# A nanobody against a bacterial two-component response regulator

Target, a bacterial two-component system response regulatory protein: MKILFIEDHPLKQAQINKFVVENFSDCQIESKNSYISGLKELIKNHSNYDVLLLDISMPNYDISSEDSGGDWMPLAGKNILKEMYLRDIPTKAIVVTMHGSFDDGTKITELDSELKKEFSDNYIGYVFYSQLNEDWKDKICQLLKTFEK

Starting nanobody: DVQLVESGGGLVQAGGSLRLSCAASGFTISSYRMYWGRQAPGKGREWVSGIKGDGNKKAYASSVKGRFTISRDNAKNTLYLQMNNLKPEDTALYYCVKDNDSKDTLEFYVGEPFYWGQGTQVTVSS

The predicted pose of the binder on its target:
């Protein structure tokens, strides 16, 4: 099983990587620390991966004024799923989030319903990550078990 | 030569509507994903909407979903953005954007993944 993990939070990324490698034999994880690097990897190499782990926490605004001179189109985490949809990239995606609600007031359960409706070909579920409990460990194992061969 | 020429921008009051057009030349628009991007004053470029070459898949930024509609007329080689219920925060320079990822243009695949037009100004007054 080969996993692409798009996550910019170092501690969350390290803990999830460690847990998954310890609990799934022959698992390989490629990690990308930005949405742009993650999107480029998907465009080039999506066929090399069985599943995507994606942090979908959306910034409210693109505030990068330094990028105004012909740079890349700014990407929020949710835009990766939109690009996969437009590109017919078939990779299955699991959202891994620390947030029960988002900046626009959307709750994770409402987001889950939206993603299942809009990205049904890719999105398979979410994992609520917290350092305060181990509930995410059972959930991530449950979702990843379907890709174990 | 690839060219993207945007038109239809202007000054409009909040709640109003505009329709942007992008005339494409130097390539067949139906072979490519096409996008609208925008840049507000003092901000970076924002992904607004995208459409698949045959038009059967469309996607929108959360900030415009339900208000904006992307469409294409492949016979006229033209991309459109219908903008309804405009808000002051929609004020920006709006760009037509071509995906350079094509089997026919391997050189663009190594360099820039997107080609941007010059833009058309949309100003929404409160």
């Amino acid at each position: 099983m080969k996993i692409l993990f798009i996550e910019d939070h170092p501690l969350k990324q390290a803990q999830i990587n460690k847990f998954v490698v310890e609990n799934f034999s022959d698992c390989q994880i490629e990690s990308k620390n930005s949405y742009i690097s993650g999107l480029k990897e998907l465009i080039k190499n999506h066929s090399n991966y069985d599943v995507l782990l994606l942090d979908i926490s959306m910034p409210n605004y693109d505030i990068s004024s330094e990028d105004s001179g012909g740079d890349w189109m700014p990407l929020a985490g949710k835009n990766i799923l939109k690009e996969m949809y437009l590109r017919d990239i078939p990779t299955k995606a699991i959202v891994v989030t620390m947030h029960g609600s988002f900046d626009d007031g959307t709750k994770i359960t409402e987001l889950d319903s939206e993603l299942k409706k809009e990205f049904s070909d890719n999105y398979i579920g979410y994992v609520f990550y917290s350092q305060l409990n181990e509930d995410w460990k059972d959930k991530i194992c449950q979702l990843l078990k379907t890709f174990e061969k | 030569d690839v060219q993207l020429v945007e038109s239809g921008g202007g000054l409009v009051q909040a709640g109003g509507s505009l329709r942007l057009s992008c005339a494409a030349s130097g390539f067949t628009i139906s072979s490519y994903r096409m996008y609208w991007g925008r840049q507000a004053p003092g901000k970076g470029r924002e992904w607004v909407s995208g459409i698949k070459g045959d038009g059967n898949k469309k996607a929108y930024a959360s900030s415009v979903k339900g208000r904006f509609t992307i469409s294409r007329d492949n016979a006229k080689n033209t991309l459109y953005l219908q903008m309804n219920n405009l808000k002051p925060e929609d004020t920006a320079l709006y760009y037509c954007v071509k995906d350079n990822d094509s089997k026919d243009t391997l050189e663009f695949y190594v360099g820039e993944p997107f080609y941007w037009g010059q833009g058309t100004q949309v100003t929404v007054s409160s």

The nanobody starts out against a helix bearing target K82, E83, Y85, L86 and R87, and also reaches target W72, M73, D88 and E118. Numbering is sequential along each chain, and all mutations are in the binder. Every structure and outcome here is computed; nothing has been measured.

## CDR1 and the central helix

Q: Binder Y35 rests against target E83 and hydrogen-bonds to it. What does Y35F do?

A: It is predicted to weaken binding greatly, and the mutant cannot be placed reliably on the target. Phenylalanine lacks only the hydroxyl, so the bond to the target's carboxylate is probably important. The starting design remains the running best.

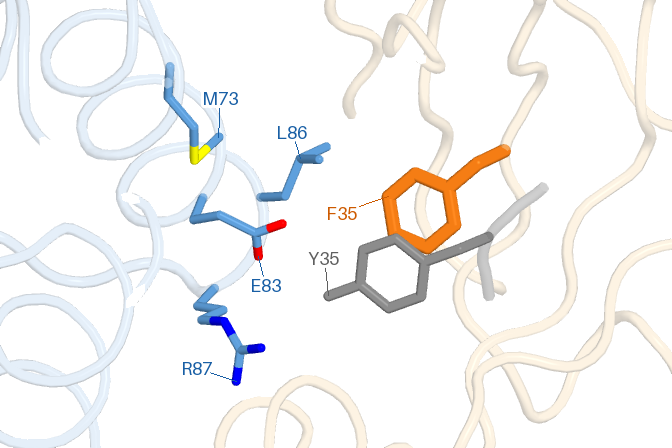
Y35F near target M73, E83, L86 and R87, with the old side chain gray, the new one orange and target residues blue. The close-ups each come from a single predicted structure, whose polar contacts are dashed; only those that persist from model to model count as bonds in the text.

## Side chains of CDR3 and CDR2

Q: Binder E112, in CDR3, has no lasting contact with the target. How does E112D fare?

A: It comes out ahead in the prediction and becomes the running best. The pose shifts, D112 hydrogen-bonds to target Y61, and binder P113 settles against target I36. With the charge unchanged, the shorter side chain likely allows a better fit.

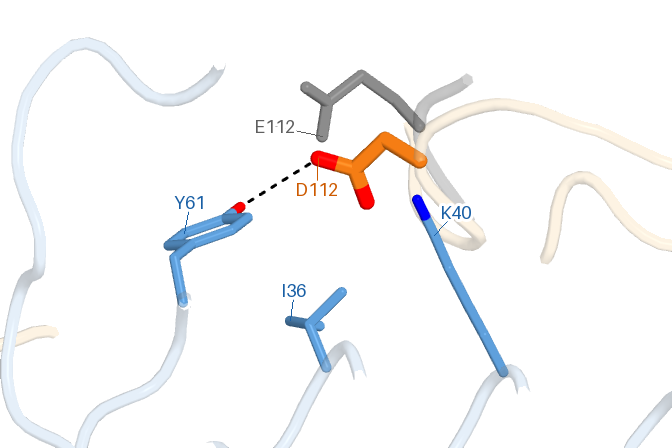
E112D near target I36, K40 and Y61, with the old binder overlaid on the new pose.

Q: In CDR2, binder K57 lies against target Y85, hydrogen-bonds to its backbone and forms a salt bridge with target D88. In CDR3, binder D101 pairs with target R87. What follows from K57L/D101V?

A: Computed binding goes down sharply, and the pair is dropped. No dependable pose emerges. Neither hydrophobic side chain can form a salt bridge, a plausible cause, but this mutant cannot separate their effects.

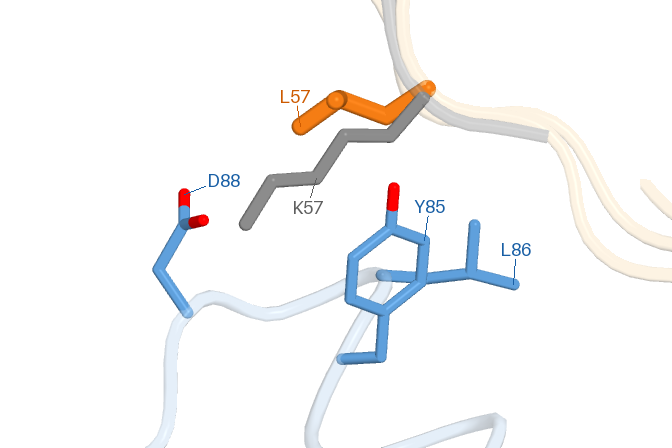
K57L near target Y85, L86 and D88, with the mutant overlaid on the earlier pose.

Q: Binder D101 still has its salt bridge to target R87. What about D101N alone?

A: This is expected to enhance affinity, and it joins E112D in the running best. N101 only grazes target I43 and R87, while the backbone of binder V110 gains a hydrogen bond to target K40. Binder D99 also pairs with target R87, so the extra charge may be dispensable, and a neutral amide may cost less to withdraw from water.

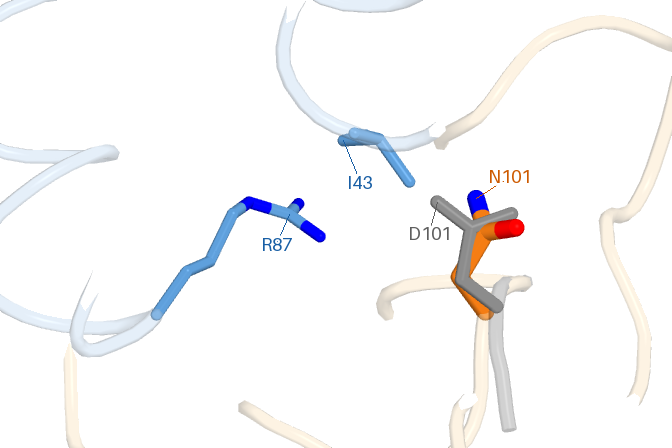
D101N beside target I43 and R87.

Q: Farther along CDR3, binder G111 brushes target K40, and binder P113 sits against target I36 and K40. How does G111D/P113L compare?

A: It outperforms the running best in silico, and both mutations are carried forward. D111 lies against target K40, forming a salt bridge and a backbone hydrogen bond, while L113 nestles among target L39, K40 and I43. Binder Y109 now meets target I43 and K44, and binder Y35 meets target W72, although binder F108 and V110 lose their contacts. Charge pairing and hydrophobic coverage may both help; their shares are not separated here.

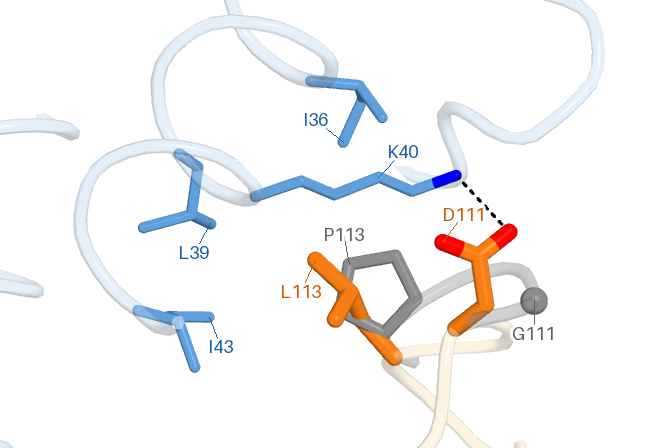
G111D/P113L with target I36, L39, K40 and I43.

## Around target Y85 and I43

Q: Binder K58, in CDR2, only skims target Y85 and L86. What is the effect of K58T?

A: Predicted binding is about the same, so the running best stands. T58 touches those residues just as lightly, suggesting that this side chain contributes little.

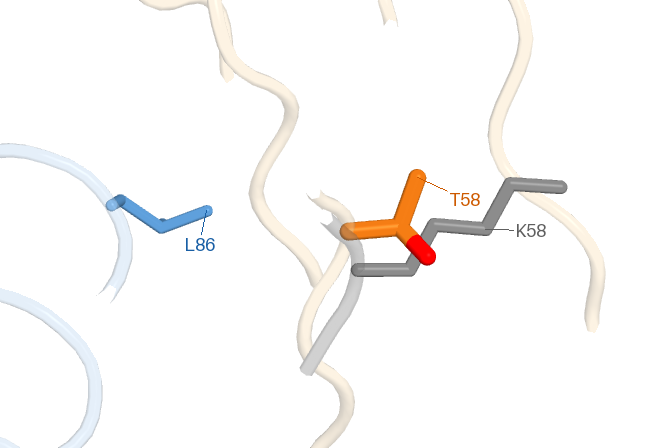
K58T beside target L86.

Q: Binder K57 engages both target Y85 and D88. What happens with K57E?

A: The mutant comes out far behind in the prediction and is set aside. E57 still lies against target Y85, but loses the backbone hydrogen bond and puts a negative charge near target D88. Contacts shift elsewhere too, with binder Y109 leaving target I43 and K44. The lost polar bonds probably account for much of the drop, and repulsion may add to it.

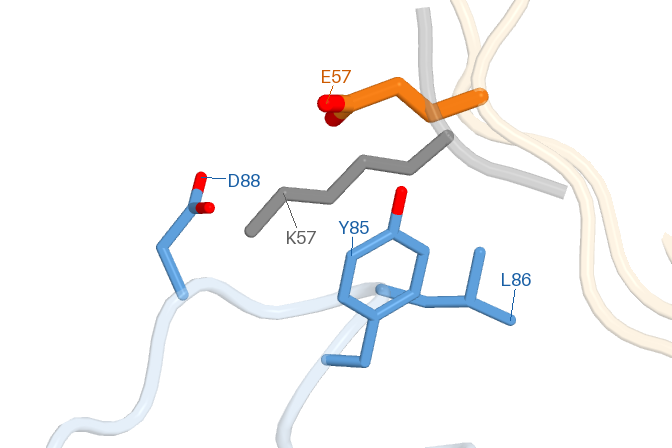
K57E with target Y85, L86 and D88.

Q: Its neighbor, binder N56, makes no consistent target contact. Where does N56S land?

A: It is about level in the prediction and is not adopted. S56 finds no steady partner either, as one would expect outside the interface.

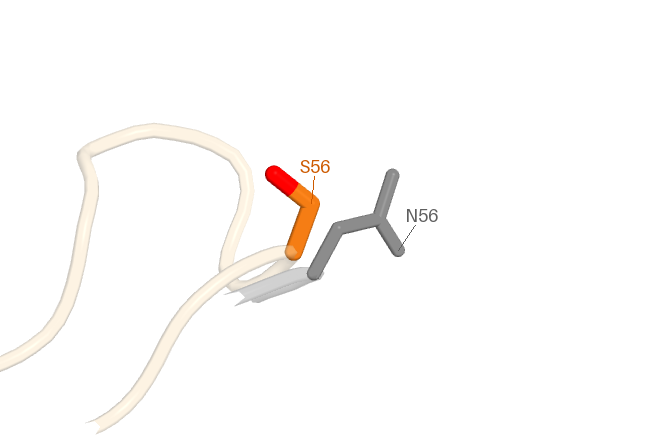
N56S, with no target residue near enough to draw.

Q: In the running best, neither L106 nor F108 of CDR3 holds a stable target contact. What does L106T/F108I do?

A: Computed binding hardly changes, and neither mutation is kept. T106 stays clear of the target, while I108 reaches target I43. Binder Y109 and L113 already cover that residue, so further contact may add little.

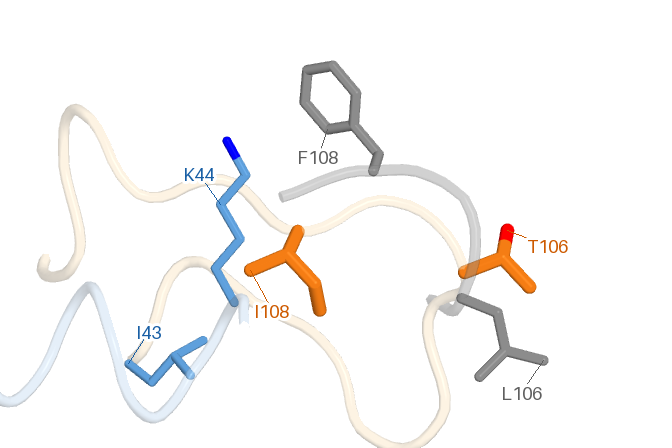
L106T/F108I with target I43 and K44, the old binder overlaid on the new pose.

Q: Binder K57 lies along target Y85 while bonding to its backbone and to target D88. How does K57F perform?

A: It is expected to reduce affinity greatly, so lysine stays. F57 keeps contact with target Y85 but makes neither polar bond. Binder Y35 also loses target W72, and binder Y109 loses target I43 and K44. Since phenylalanine is neutral, a large loss here apparently does not require repulsion.

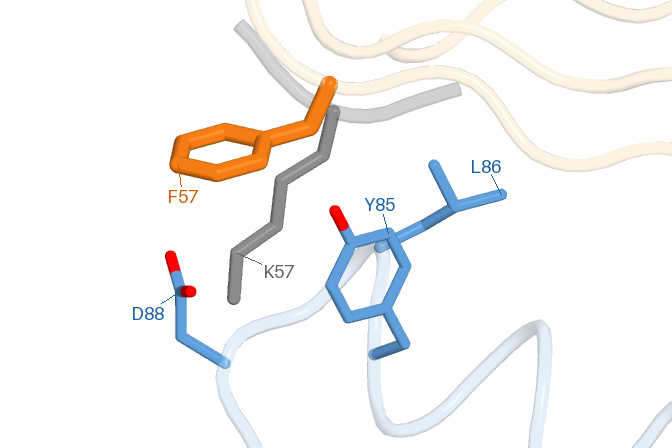
K57F with target Y85, L86 and D88.

Q: Binder K58 grazes target Y85 and L86, and binder L106 has no regular partner. What comes of K58T/L106T?

A: The mutant roughly matches the running best in silico and does not replace it. T58 keeps the same glancing contacts and T106 gains none, consistent with both positions being peripheral.

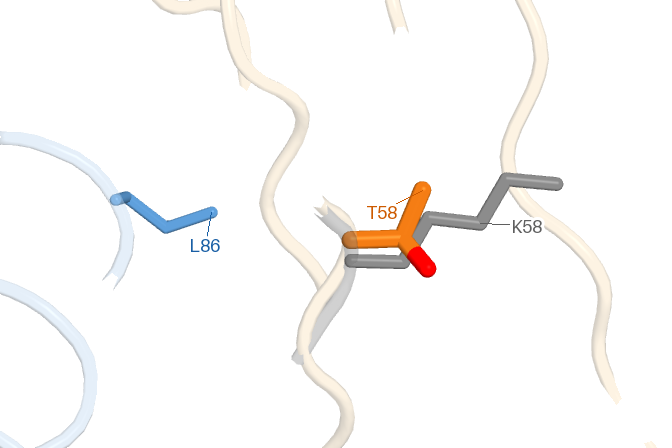
K58T next to target L86.

## Around target W72 and E83

Q: Binder F114, in CDR3, rests on target L39 and W72. What does F114L change?

A: It is predicted to weaken binding, and phenylalanine is retained. L114 touches target W72 but no longer L39. The larger ring seems better able to span these hydrophobic residues.

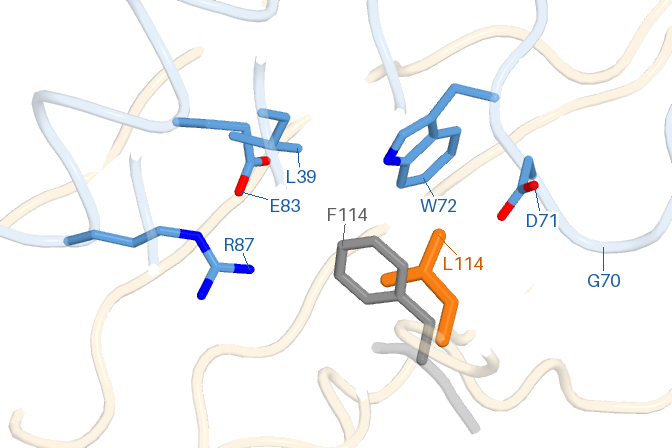
F114L among target L39, G70, D71, W72, E83 and R87.

Q: Binder Y35 now lies against target W72 and E83, hydrogen-bonding to the latter. How does Y35R fare?

A: It underperforms in silico and is dropped. R35 forms a salt bridge with target E83, but gives up target W72 and brings its positive charge close to target R87. Binder A59, Y109 and D111 also lose some packing. Keeping a polar link to target E83 may explain why arginine is less disruptive than phenylalanine, while tyrosine supplies that link without repulsion.

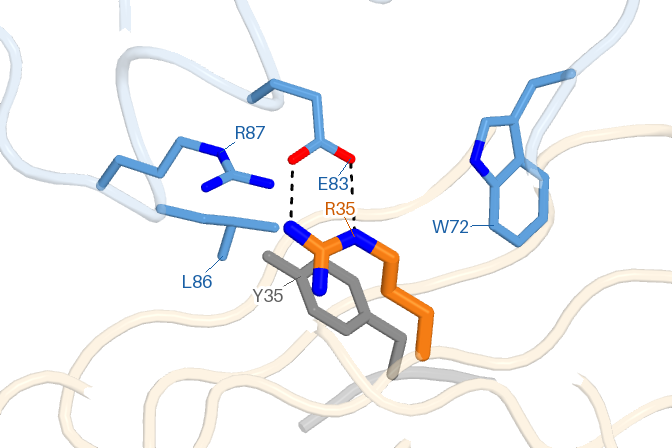
Y35R with target W72, E83, L86 and R87.

## Target K40 and D88

Q: Binder D111 meets target K40 through packing, a salt bridge and a backbone hydrogen bond. What is the result of D111Y?

A: Computed binding goes down, so aspartate stays. Y111 makes only faint contact with target K40, and binder Y109 leaves target I43 and K44. A small acid probably suits the lysine better and helps hold the loop in place.

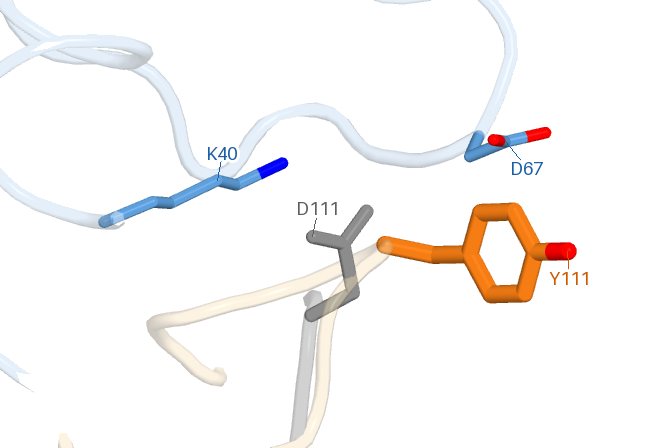
D111Y near target K40 and D67, with the old binder overlaid on the new pose.

Q: Binder K57 leans on target Y85, bonds to its backbone and pairs with target D88. What does K57M do?

A: It falls far behind in the prediction and is not kept. M57 preserves only the packing against target Y85, and the same binder Y35 and Y109 contacts disappear as with K57F. Methionine is long and flexible like lysine, which points to the charged amino group as the feature that matters.

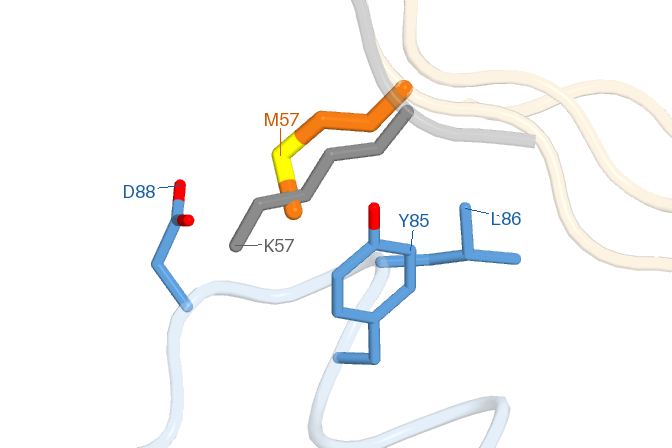
K57M with target Y85, L86 and D88.

## The whole interface

The overall best design carries D101N/G111D/E112D/P113L. It comes out far ahead of the start in the prediction, with a confidently modelled interface.

Its sequence: DVQLVESGGGLVQAGGSLRLSCAASGFTISSYRMYWGRQAPGKGREWVSGIKGDGNKKAYASSVKGRFTISRDNAKNTLYLQMNNLKPEDTALYYCVKDNNSKDTLEFYVDDLFYWGQGTQVTVSS

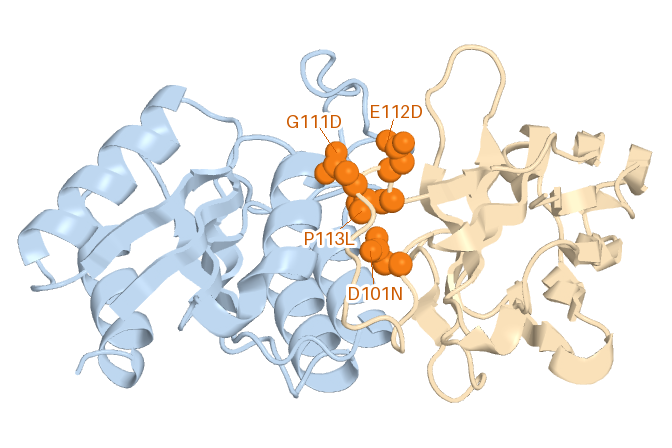
The final complex, with the target pale blue, the binder pale orange and the side chains of D101N/G111D/E112D/P113L as orange spheres.

Along the central helix, the predictions favor lysine at binder 57, reaching target D88 and the Y85 backbone, and tyrosine at binder 35, offering a hydroxyl to target E83 and a ring to target W72. Binder W47, K52, K65 and D99 also make contacts, though their importance is untested.

In CDR3, they favor an aromatic ring at 114 between target L39 and W72, and aspartate at 111 facing target K40, accompanied by leucine at 113 against target L39 and I43. They also prefer the shorter acid at binder 112 and a neutral amide at 101. The mutations tried at binder 56, 58, 106 and 108 make little predicted difference.

The predictions argue against removing or reversing the charge at binder 57, removing the hydroxyl or adding a positive charge at 35, trading the ring at 114 for leucine, and putting a bulky neutral residue at 111.